# Fitting an antibody to the pocket of a peptidylprolyl isomerase

This peptidylprolyl isomerase poses a mixed chemical problem: a pocket lined with aromatic side chains lies among charged residues and loops with exposed backbone. A binder has to cover nonpolar surface while finding partners for the polar groups it shields from water.

Target sequence: MGVIREVLSAGDGQNFPKPGDQITMHYTGTLESGAKFDSSRDRNEPFVCNIGVGQLIKGWDEGVPQMSLGERAKLTISSDYGYGARGVPGLIPGGATLIFDVQLLKIN

Starting antibody Fv: VH: QVQLVQSGAEVKKPGSSVKVSCKASGYTNLVQVSHWVRQAPGQGLEWIGVIEIAYGRPAYNQKFKGRATITADKSTSTAYMELSSLRSEDTAVYYCARLFVDILRIGEGFLVWGQGTLVTVSS VL: QIQLTQSPSSLSASVGDRVTITCSASSSIDLDYWYQQKPGKAPKAWIYKTSNLASGVPSRFSGSGSGTDYTLTISSLQPEDFATYYCQQSNSYPYTFGGGTKVEIK

Co-folded model of the target and the binder:
Amino acid sequence: MGVIREVLSAGDGQNFPKPGDQITMHYTGTLESGAKFDSSRDRNEPFVCNIGVGQLIKGWDEGVPQMSLGERAKLTISSDYGYGARGVPGLIPGGATLIFDVQLLKIN
Amino acid sequence: QVQLVQSGAEVKKPGSSVKVSCKASGYTNLVQVSHWVRQAPGQGLEWIGVIEIAYGRPAYNQKFKGRATITADKSTSTAYMELSSLRSEDTAVYYCARLFVDILRIGEGFLVWGQGTLVTVSS
Amino acid sequence: QIQLTQSPSSLSASVGDRVTITCSASSSIDLDYWYQQKPGKAPKAWIYKTSNLASGVPSRFSGSGSGTDYTLTISSLQPEDFATYYCQQSNSYPYTFGGGTKVEIK
């Protein structure tokens, strides 16, 4: 309910991130309207983070560990797993559902 | 350290336009959201509008619709606010306030204010 | 639009006094900021997300509230606290500020 994963391109089906793993991702974030609010692809710079340890919005911490290495997926994230009633002023409205097109490029 | 530097004070005649700039100096690769706020002498704060720097989507307080134009130059991290058809009641200090945020990471980002730009409208 | 009503509009207090400033919203919000502004200076973010002190803000400041009613409290007023304080919401457009509360030395 908080995050829904739809596979766009299959990964290896074997290697999944574990809590604390360093992952390398590309993502494009949009609102339900289609308005883009951020993209690592537009910066031409992959996003690197530690997953499953409370560093990221909840929808990513719960959704990305379900992806296998190389997978591209659409994550639909309800506001309580994203930015809640506050949103990000001027960028993401309060109560917004977030849509991320993500690809898991590397684990550790 | 990120600082916002605004363009200098301006004296304008009624009916003219003014364009105020606001440049972020210092390094940042965060998402940037730039707000414009004004304060007439001895008065409170009034929100004019906002723009997201990278994708250039503005939103406006309806009070200023048709007179305010907010734009951004991503390559220089600069936001601009142009106010047309100036009247004496537009005399104010015009501030930019910029939110810097890592959109994915838990945290609130940070908000920086420019030094303000006095715009005086008099005949 | 969401109106923010601050009370009082001004107050006069002595160093060491406890000071409470209120911000009432016309509909339920999550209050985004309290700002401190000194004459001739830009506002400074003072308290964010209702109760979190911005970097460098003394612990004598606190914020609380929910729904429509929010407060900024100074437990023991100091000479450097004389300023105007504004609340601000960014829950819906247009973003709005309270009318301000000017804190003066008695």
């Amino acid at each position: 309910m908080g995050v829904i994963r739809e596979v766009l391109s299959a990964g290896d089906g074997q290697n999944f991130p574990k809590p604390g793993d360093q992952i390398t991702m590309h993502y494009t974030g949009t609102l339900e309207s289609g308005a883009k609010f951020d993209s690592s692809r537009d910066r031409n710079e992959p996003f690197v983070c530690n997953i499953g340890v409370g560093q990221l919005i909840k929808g990513w911490d719960e959704g990305v560990p379900q992806m296998s290495l190389g997978e591209r997926a659409k994550l639909t994230i309800s506001s309580d797993y994203g930015y809640g009633a506050r949103g990000v002023p001027g960028l993401i409205p309060g109560g917004a559902t977030l849509i991320f097109d993500v690809q898991l490029l590397k684990i550790n | 350290q990120v600082q916002l530097v605004q363009s200098g004070a301006e004296v304008k005649k009624p009916g003219s336009s003014v364009k105020v700039s606001c440049k972020a100096s210092g390094y940042t690769n965060l998402v940037q959201v730039s707000h414009w706020v004004r304060q007439a002498p001895g008065q409170g704060l009034e929100w004019i509008g906002v723009i997201e720097i990278a994708y250039g989507r503005p939103a406006y307080n309806q009070k200023f619709k048709g007179r305010a134009t907010i734009t951004a130059d991503k390559s220089t991290s600069t936001a601009y606010m142009e106010l047309s058809s100036l009247r004496s009641e537009d005399t104010a200090v015009y501030y930019c306030a910029r939110l810097f945020v890592d959109i994915l990471r838990i945290g609130e980002g940070f908000l920086v204010w420019g030094q303000g730009t006095l715009v005086t409208v008099s005949s | 639009q969401i109106q923010l009503t601050q009370s009082p509009s001004s107050l006069s207090a002595s160093v060491g006094d406890r000071v409470t400033i209120t911000c009432s919203a016309s509909s339920s919000i999550d209050l985004d900021y309290w700002y401190q502004q000194k004459p001739g200076k830009a506002p400074k973010a003072w308290i964010y997300k209702t109760s979190n002190l911005a970097s460098g803000v003394p612990s004598r400041f606190s914020g609380s509230g929910s729904g429509t009613d929010y407060t900024l409290t100074i437990s023991s007023l100091q000479p450097e606290d004389f300023a105007t304080y504004y609340c601000q919401q960014s829950n819906s457009y247009p973003y709005t500020f309270g009318g301000g509360t000017k804190v003066e030395i008695k």

All structures and binding changes here are computational predictions, not measurements. Binder residues carry HC or LC for the heavy or light chain, and unprefixed residues belong to the target. Numbering runs sequentially along each chain.

At the start, CDR-H3 reaches into the pocket with HC I103 and HC L104. CDR-H2 meets the rim around K36 to D42, while CDR-L3 lies against the loop bearing P89 and G90.

## The loops flanking the pocket

The first candidate, HC I106V with LC D30S, is predicted to have little effect on binding, so the starting design remains the incumbent. Valine keeps the isoleucine's backbone hydrogen bond with Q55 and its packing against Q55 and L56, suggesting that the extra carbon matters little. In CDR-L1, serine rests against R86, which the aspartate only grazes.

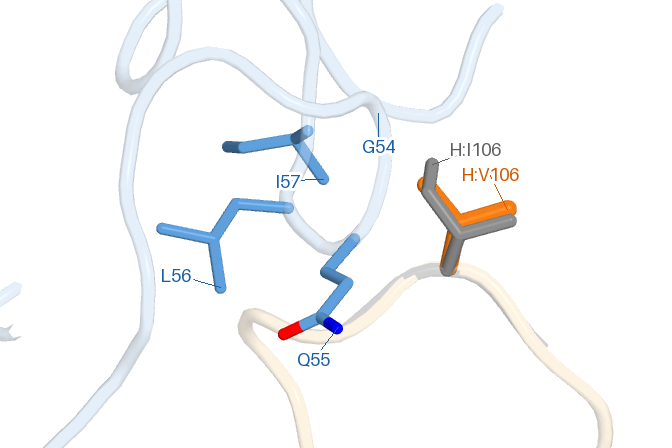
HC I106V beside target Q55 and L56, with the old side chain in gray, the new one in orange and target residues in blue. Dashes in these pictures mark polar contacts in a single prediction; the text follows the consensus of the predictions, so the two can differ.

The model suggests that LC L31K with LC Y95E leaves affinity far lower than the incumbent's. Neither residue at LC 31 holds a steady target contact. LC Y95 lies against P89 and hydrogen-bonds to the G90 backbone, whereas glutamate hardly reaches P89. Although LC Y93 picks up the bond to G90, a charged group is probably poor cover for the nonpolar proline.

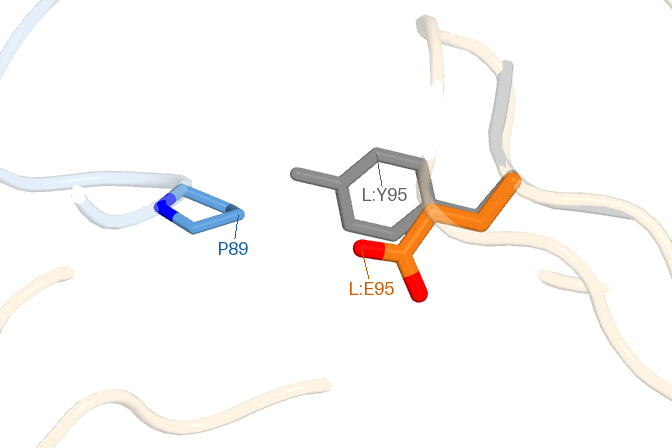
LC Y95E near target P89, with the old binder laid onto the new pose.

## The pocket wall at F37 and L91

With HC E52D and HC I103V, the binder is expected to hold the target more tightly, and it becomes the incumbent. The shorter acid in CDR-H2 still meets L91. Valine keeps F37, D38, I92 and the backbone hydrogen bond to Y83, but gives up packing against Y83, V88 and L91. Meanwhile HC V33 reaches L91 and the HC D102 backbone bonds to Y83, which may compensate. Neither swap can be credited alone.

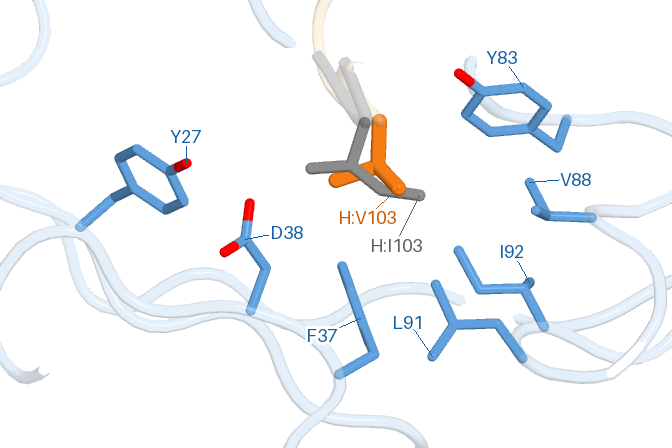
HC I103V among target F37, D38, Y83, V88, L91 and I92.

Pairing HC N29S with HC V103I makes no appreciable difference to predicted binding, and neither swap is kept. Serine in CDR-H1 only brushes R43 and E45, as asparagine does. Isoleucine gains L91 but loses I92, plausibly an even trade between nonpolar contacts.

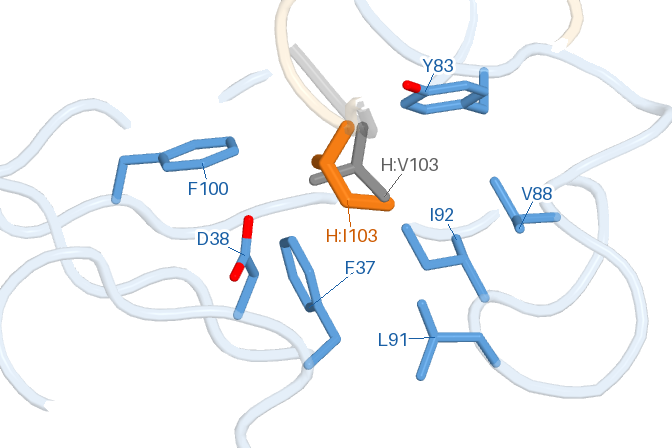
HC V103I with target F37, D38, L91 and I92.

According to the model, HC V33I with HC V103I leaves affinity higher than before, making this candidate the incumbent. HC I33 in CDR-H1 keeps the valine's partners, G90 and L91, while HC I103 adds packing against Y83, V88 and L91. Further off, HC N29 bonds to E45, and R86 gains a salt bridge with LC D30 and a hydrogen bond with the LC S90 backbone, though HC D102 loses its bond to Y83. The larger side chains may fit this wall better together, since HC V103I brings no gain in the previous pairing.

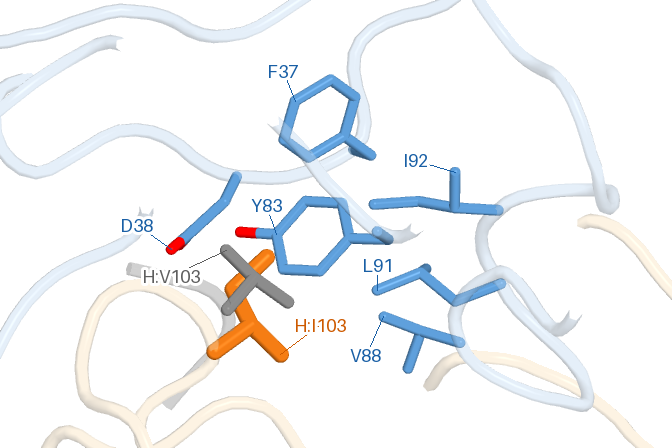
HC V103I against target F37, D38, Y83, V88 and L91.

## The rim and the aromatic floor

As for HC Y55L with LC N91Y, the modelled grip is far looser than the incumbent's. Leucine retains K36 and F37 but lacks the tyrosine's contact with D38 and has no hydroxyl to offer D42. LC Y91 abandons the asparagine's contact with R86, and the salt bridges from LC D30 and LC D32 to that arginine disappear. Losses on either side could account for the drop.

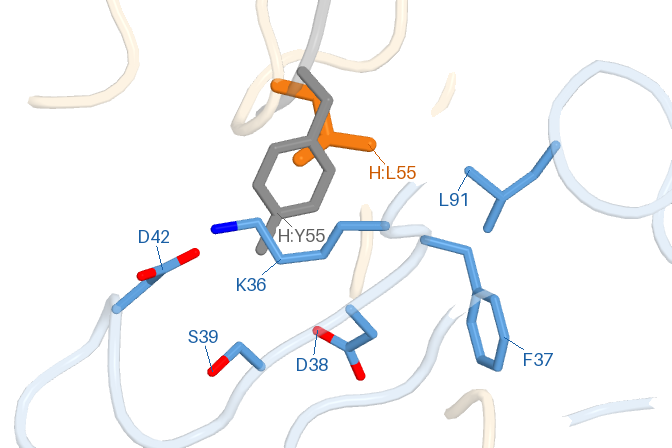
HC Y55L beside target K36, F37, D38 and D42.

HC L104Y with LC Y95N greatly weakens predicted binding. The incumbent's leucine nestles among Y27, F47, I57, W60 and F100. Tyrosine keeps most of these and bonds to D38, but HC V31 and HC I103 lose their contacts with D38, hinting at crowding. Asparagine at LC 95 makes no lasting contact, and the bond to G90 passes to LC Y93.

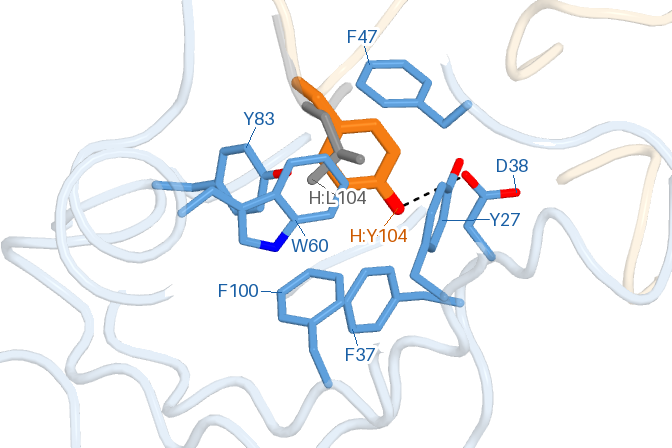
HC L104Y among target Y27, D38, F47, W60 and F100.

The model puts affinity much lower after HC D102V and HC L104N. Both old and new residues at HC 102 only skim the target. Asparagine at HC 104 preserves the backbone bond with I57 and takes over the one to Y83 from HC I103, but stops packing against Y27, F47 and I57. A polar amide likely pays more to shed its water than this pocket returns.

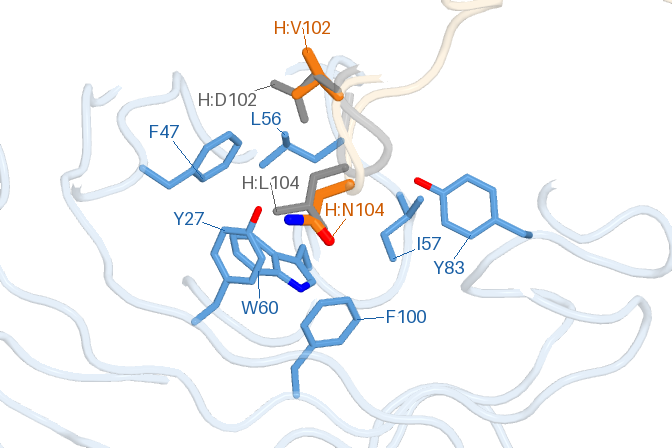
HC L104N and HC D102V with target Y27, F47, I57, W60, Y83 and F100.

Given HC N29R and HC Y55R, the binder is predicted to sit far more loosely on the target. HC 29 trades hydrogen bonds with R43 and E45 for a positive charge close to R43, a likely repulsion. HC R55 forms a salt bridge with D38 but loses the tyrosine's packing against F37 and its bond to D42. A new charge pair evidently does not guarantee a better interface.

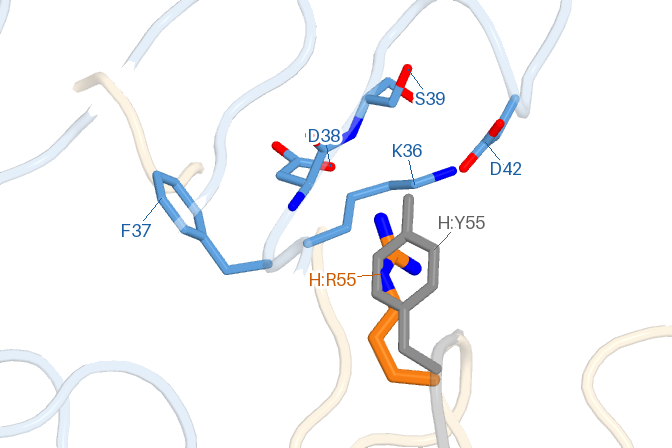
HC Y55R near target K36, F37, D38 and D42.

HC I103L with LC N91E weakens computed binding. Leucine keeps most of the isoleucine's partners but no longer packs against Y83, so the position of the branch may matter. Glutamate might seem a natural partner for R86, yet it loses the asparagine's contact there, and R86 also loses its bonds with LC D30 and LC S90.

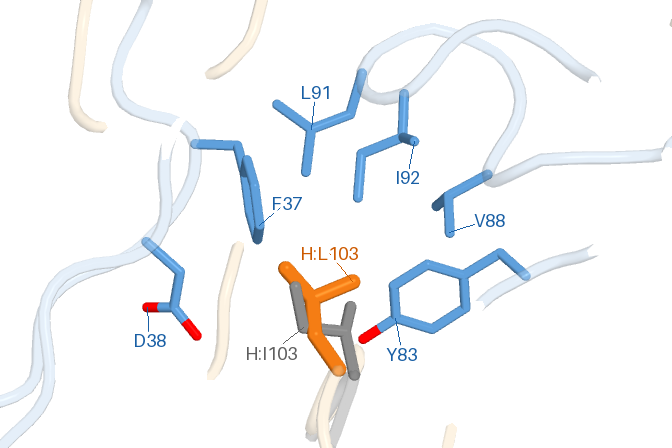
HC I103L beside target F37, D38, Y83, V88 and L91.

The model suggests that HC L104N with HC R105G leaves affinity far below the incumbent's. Asparagine finds a hydrogen bond to Y27 but lacks the leucine's packing against I57 and F100. Glycine has no side chain to replace the arginine, which lies along F47 and bonds to the V48 backbone. It may also make the loop floppier.

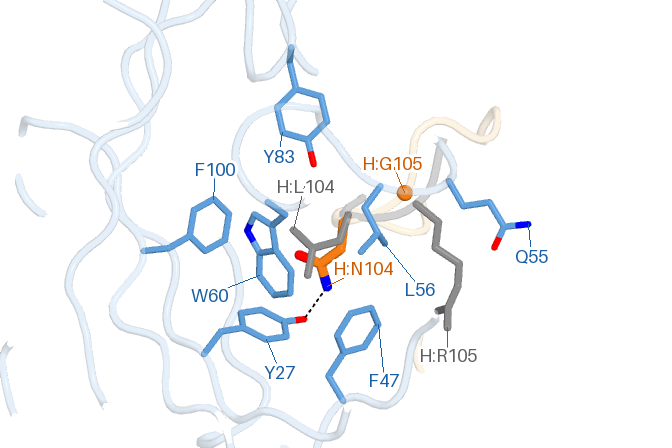
HC L104N and HC R105G with target Y27, F47, Q55, W60 and F100.

## The P89 loop

For HC E108S with LC Y95F, the prediction is tighter binding, and both swaps enter the incumbent. Phenylalanine gives up the tyrosine's hydrogen bond to G90 and settles against P89, suggesting that the ring matters more here than the hydroxyl. Neither residue at HC 108 touches the target steadily, so contacts cannot explain any share of the gain that comes from removing this CDR-H3 charge.

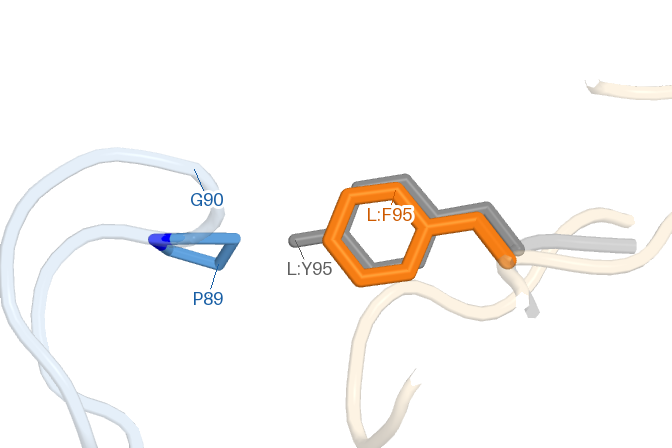
LC Y95F beside target P89 and G90.

## The F47 edge and the pocket interior

HC D52W with HC R105L sharply weakens predicted binding relative to the new incumbent. Tryptophan adds K36 and F37 to the aspartate's contact with L91, but HC V50 loses G90. Leucine at HC 105 scarcely meets F47, and its side chain cannot bond to the V48 backbone. The extra nonpolar surface apparently fails to make up for what is lost.

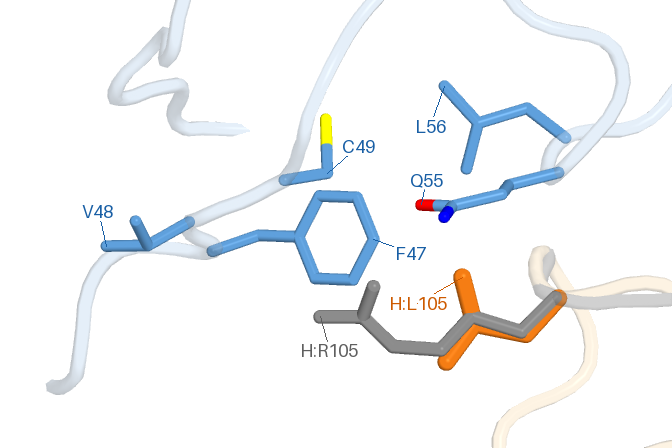
HC R105L near target F47, V48, Q55 and L56.

Modelled affinity ends up far lower with HC L104Y and HC R105N. Here tyrosine keeps only F47, losing the leucine's other partners and the backbone bond with I57. Asparagine lets go of F47 and V48 and merely grazes Q55. The tip of CDR-H3 appears to be unseated.

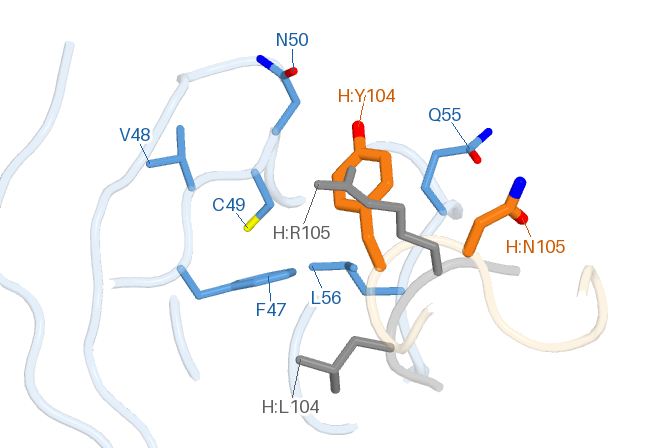
HC L104Y and HC R105N near target F47, V48 and Q55, with the old binder laid onto the new pose.

Carrying HC L104K and LC N91Q, the binder is expected to hold the target more loosely. Lysine stays against Y27, F47 and W60, bonds to Y27 and pairs with D38, but it loses F100 and brings its charge near R43. HC R105 also loses its bond to V48. Glutamine at LC 91 leaves R86 and only brushes A85, so the cost may be shared between chains.

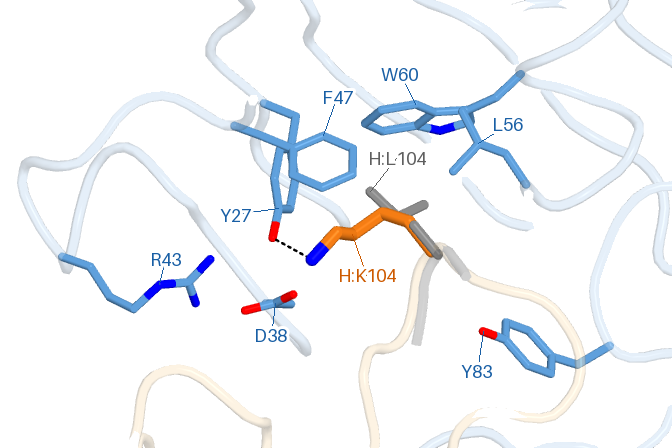
HC L104K among target Y27, D38, R43, F47 and W60.

HC L104W with LC Y93D greatly weakens computed binding, and the incumbent stands. Tryptophan loses F47 but adds packing against F37 and Y83 and hydrogen bonds to Y27 and D38. LC 93 loses only a glancing contact with G90. These contacts do not explain so large a drop, though strain from the bulky ring or the new charge could contribute.

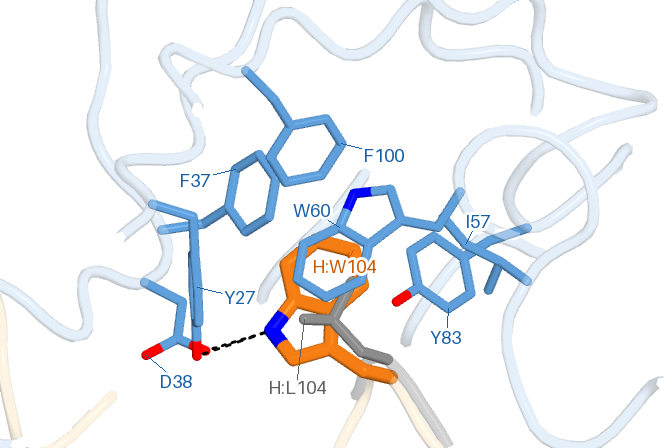
HC L104W among target Y27, F37, D38, W60, Y83 and F100.

## The whole interface

The best design carries HC V33I, HC E52D, HC E108S and LC Y95F, with HC 103 back at isoleucine. It is predicted to bind far better than the start, and its interface is modelled with confidence.

Final sequence: VH: QVQLVQSGAEVKKPGSSVKVSCKASGYTNLVQISHWVRQAPGQGLEWIGVIDIAYGRPAYNQKFKGRATITADKSTSTAYMELSSLRSEDTAVYYCARLFVDILRIGSGFLVWGQGTLVTVSS VL: QIQLTQSPSSLSASVGDRVTITCSASSSIDLDYWYQQKPGKAPKAWIYKTSNLASGVPSRFSGSGSGTDYTLTISSLQPEDFATYYCQQSNSYPFTFGGGTKVEIK

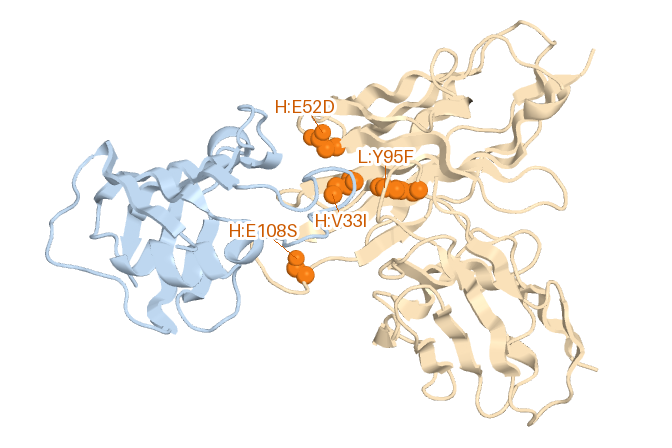
The whole final complex, with the target in pale blue, the binder in pale orange and side chains that differ from the start as orange spheres.

Because the swaps come in pairs, preferences at single positions are inferences. The predictions favor a CDR-H3 tip of medium-sized aliphatic side chains, with HC L104 on the aromatic floor and HC I103 against the wall, held by backbone bonds to I57 and Y83. Beside them, they favor arginine at HC 105 to span F47 and reach V48, while HC 106 appears to accept isoleucine or valine.

Around the pocket, they favor tyrosine at HC 55 for F37 and D42, isoleucine at HC 33 and aspartate at HC 52 near L91, and an aromatic ring at LC 95 over P89. Target R86 is best served by LC N91 and the acids at LC 30 and LC 32. The predictions argue against aromatic, polar or charged replacements at HC 104, removing the arginine at HC 105, losing the ring at HC 55 or LC 95, and placing positive charge near R43.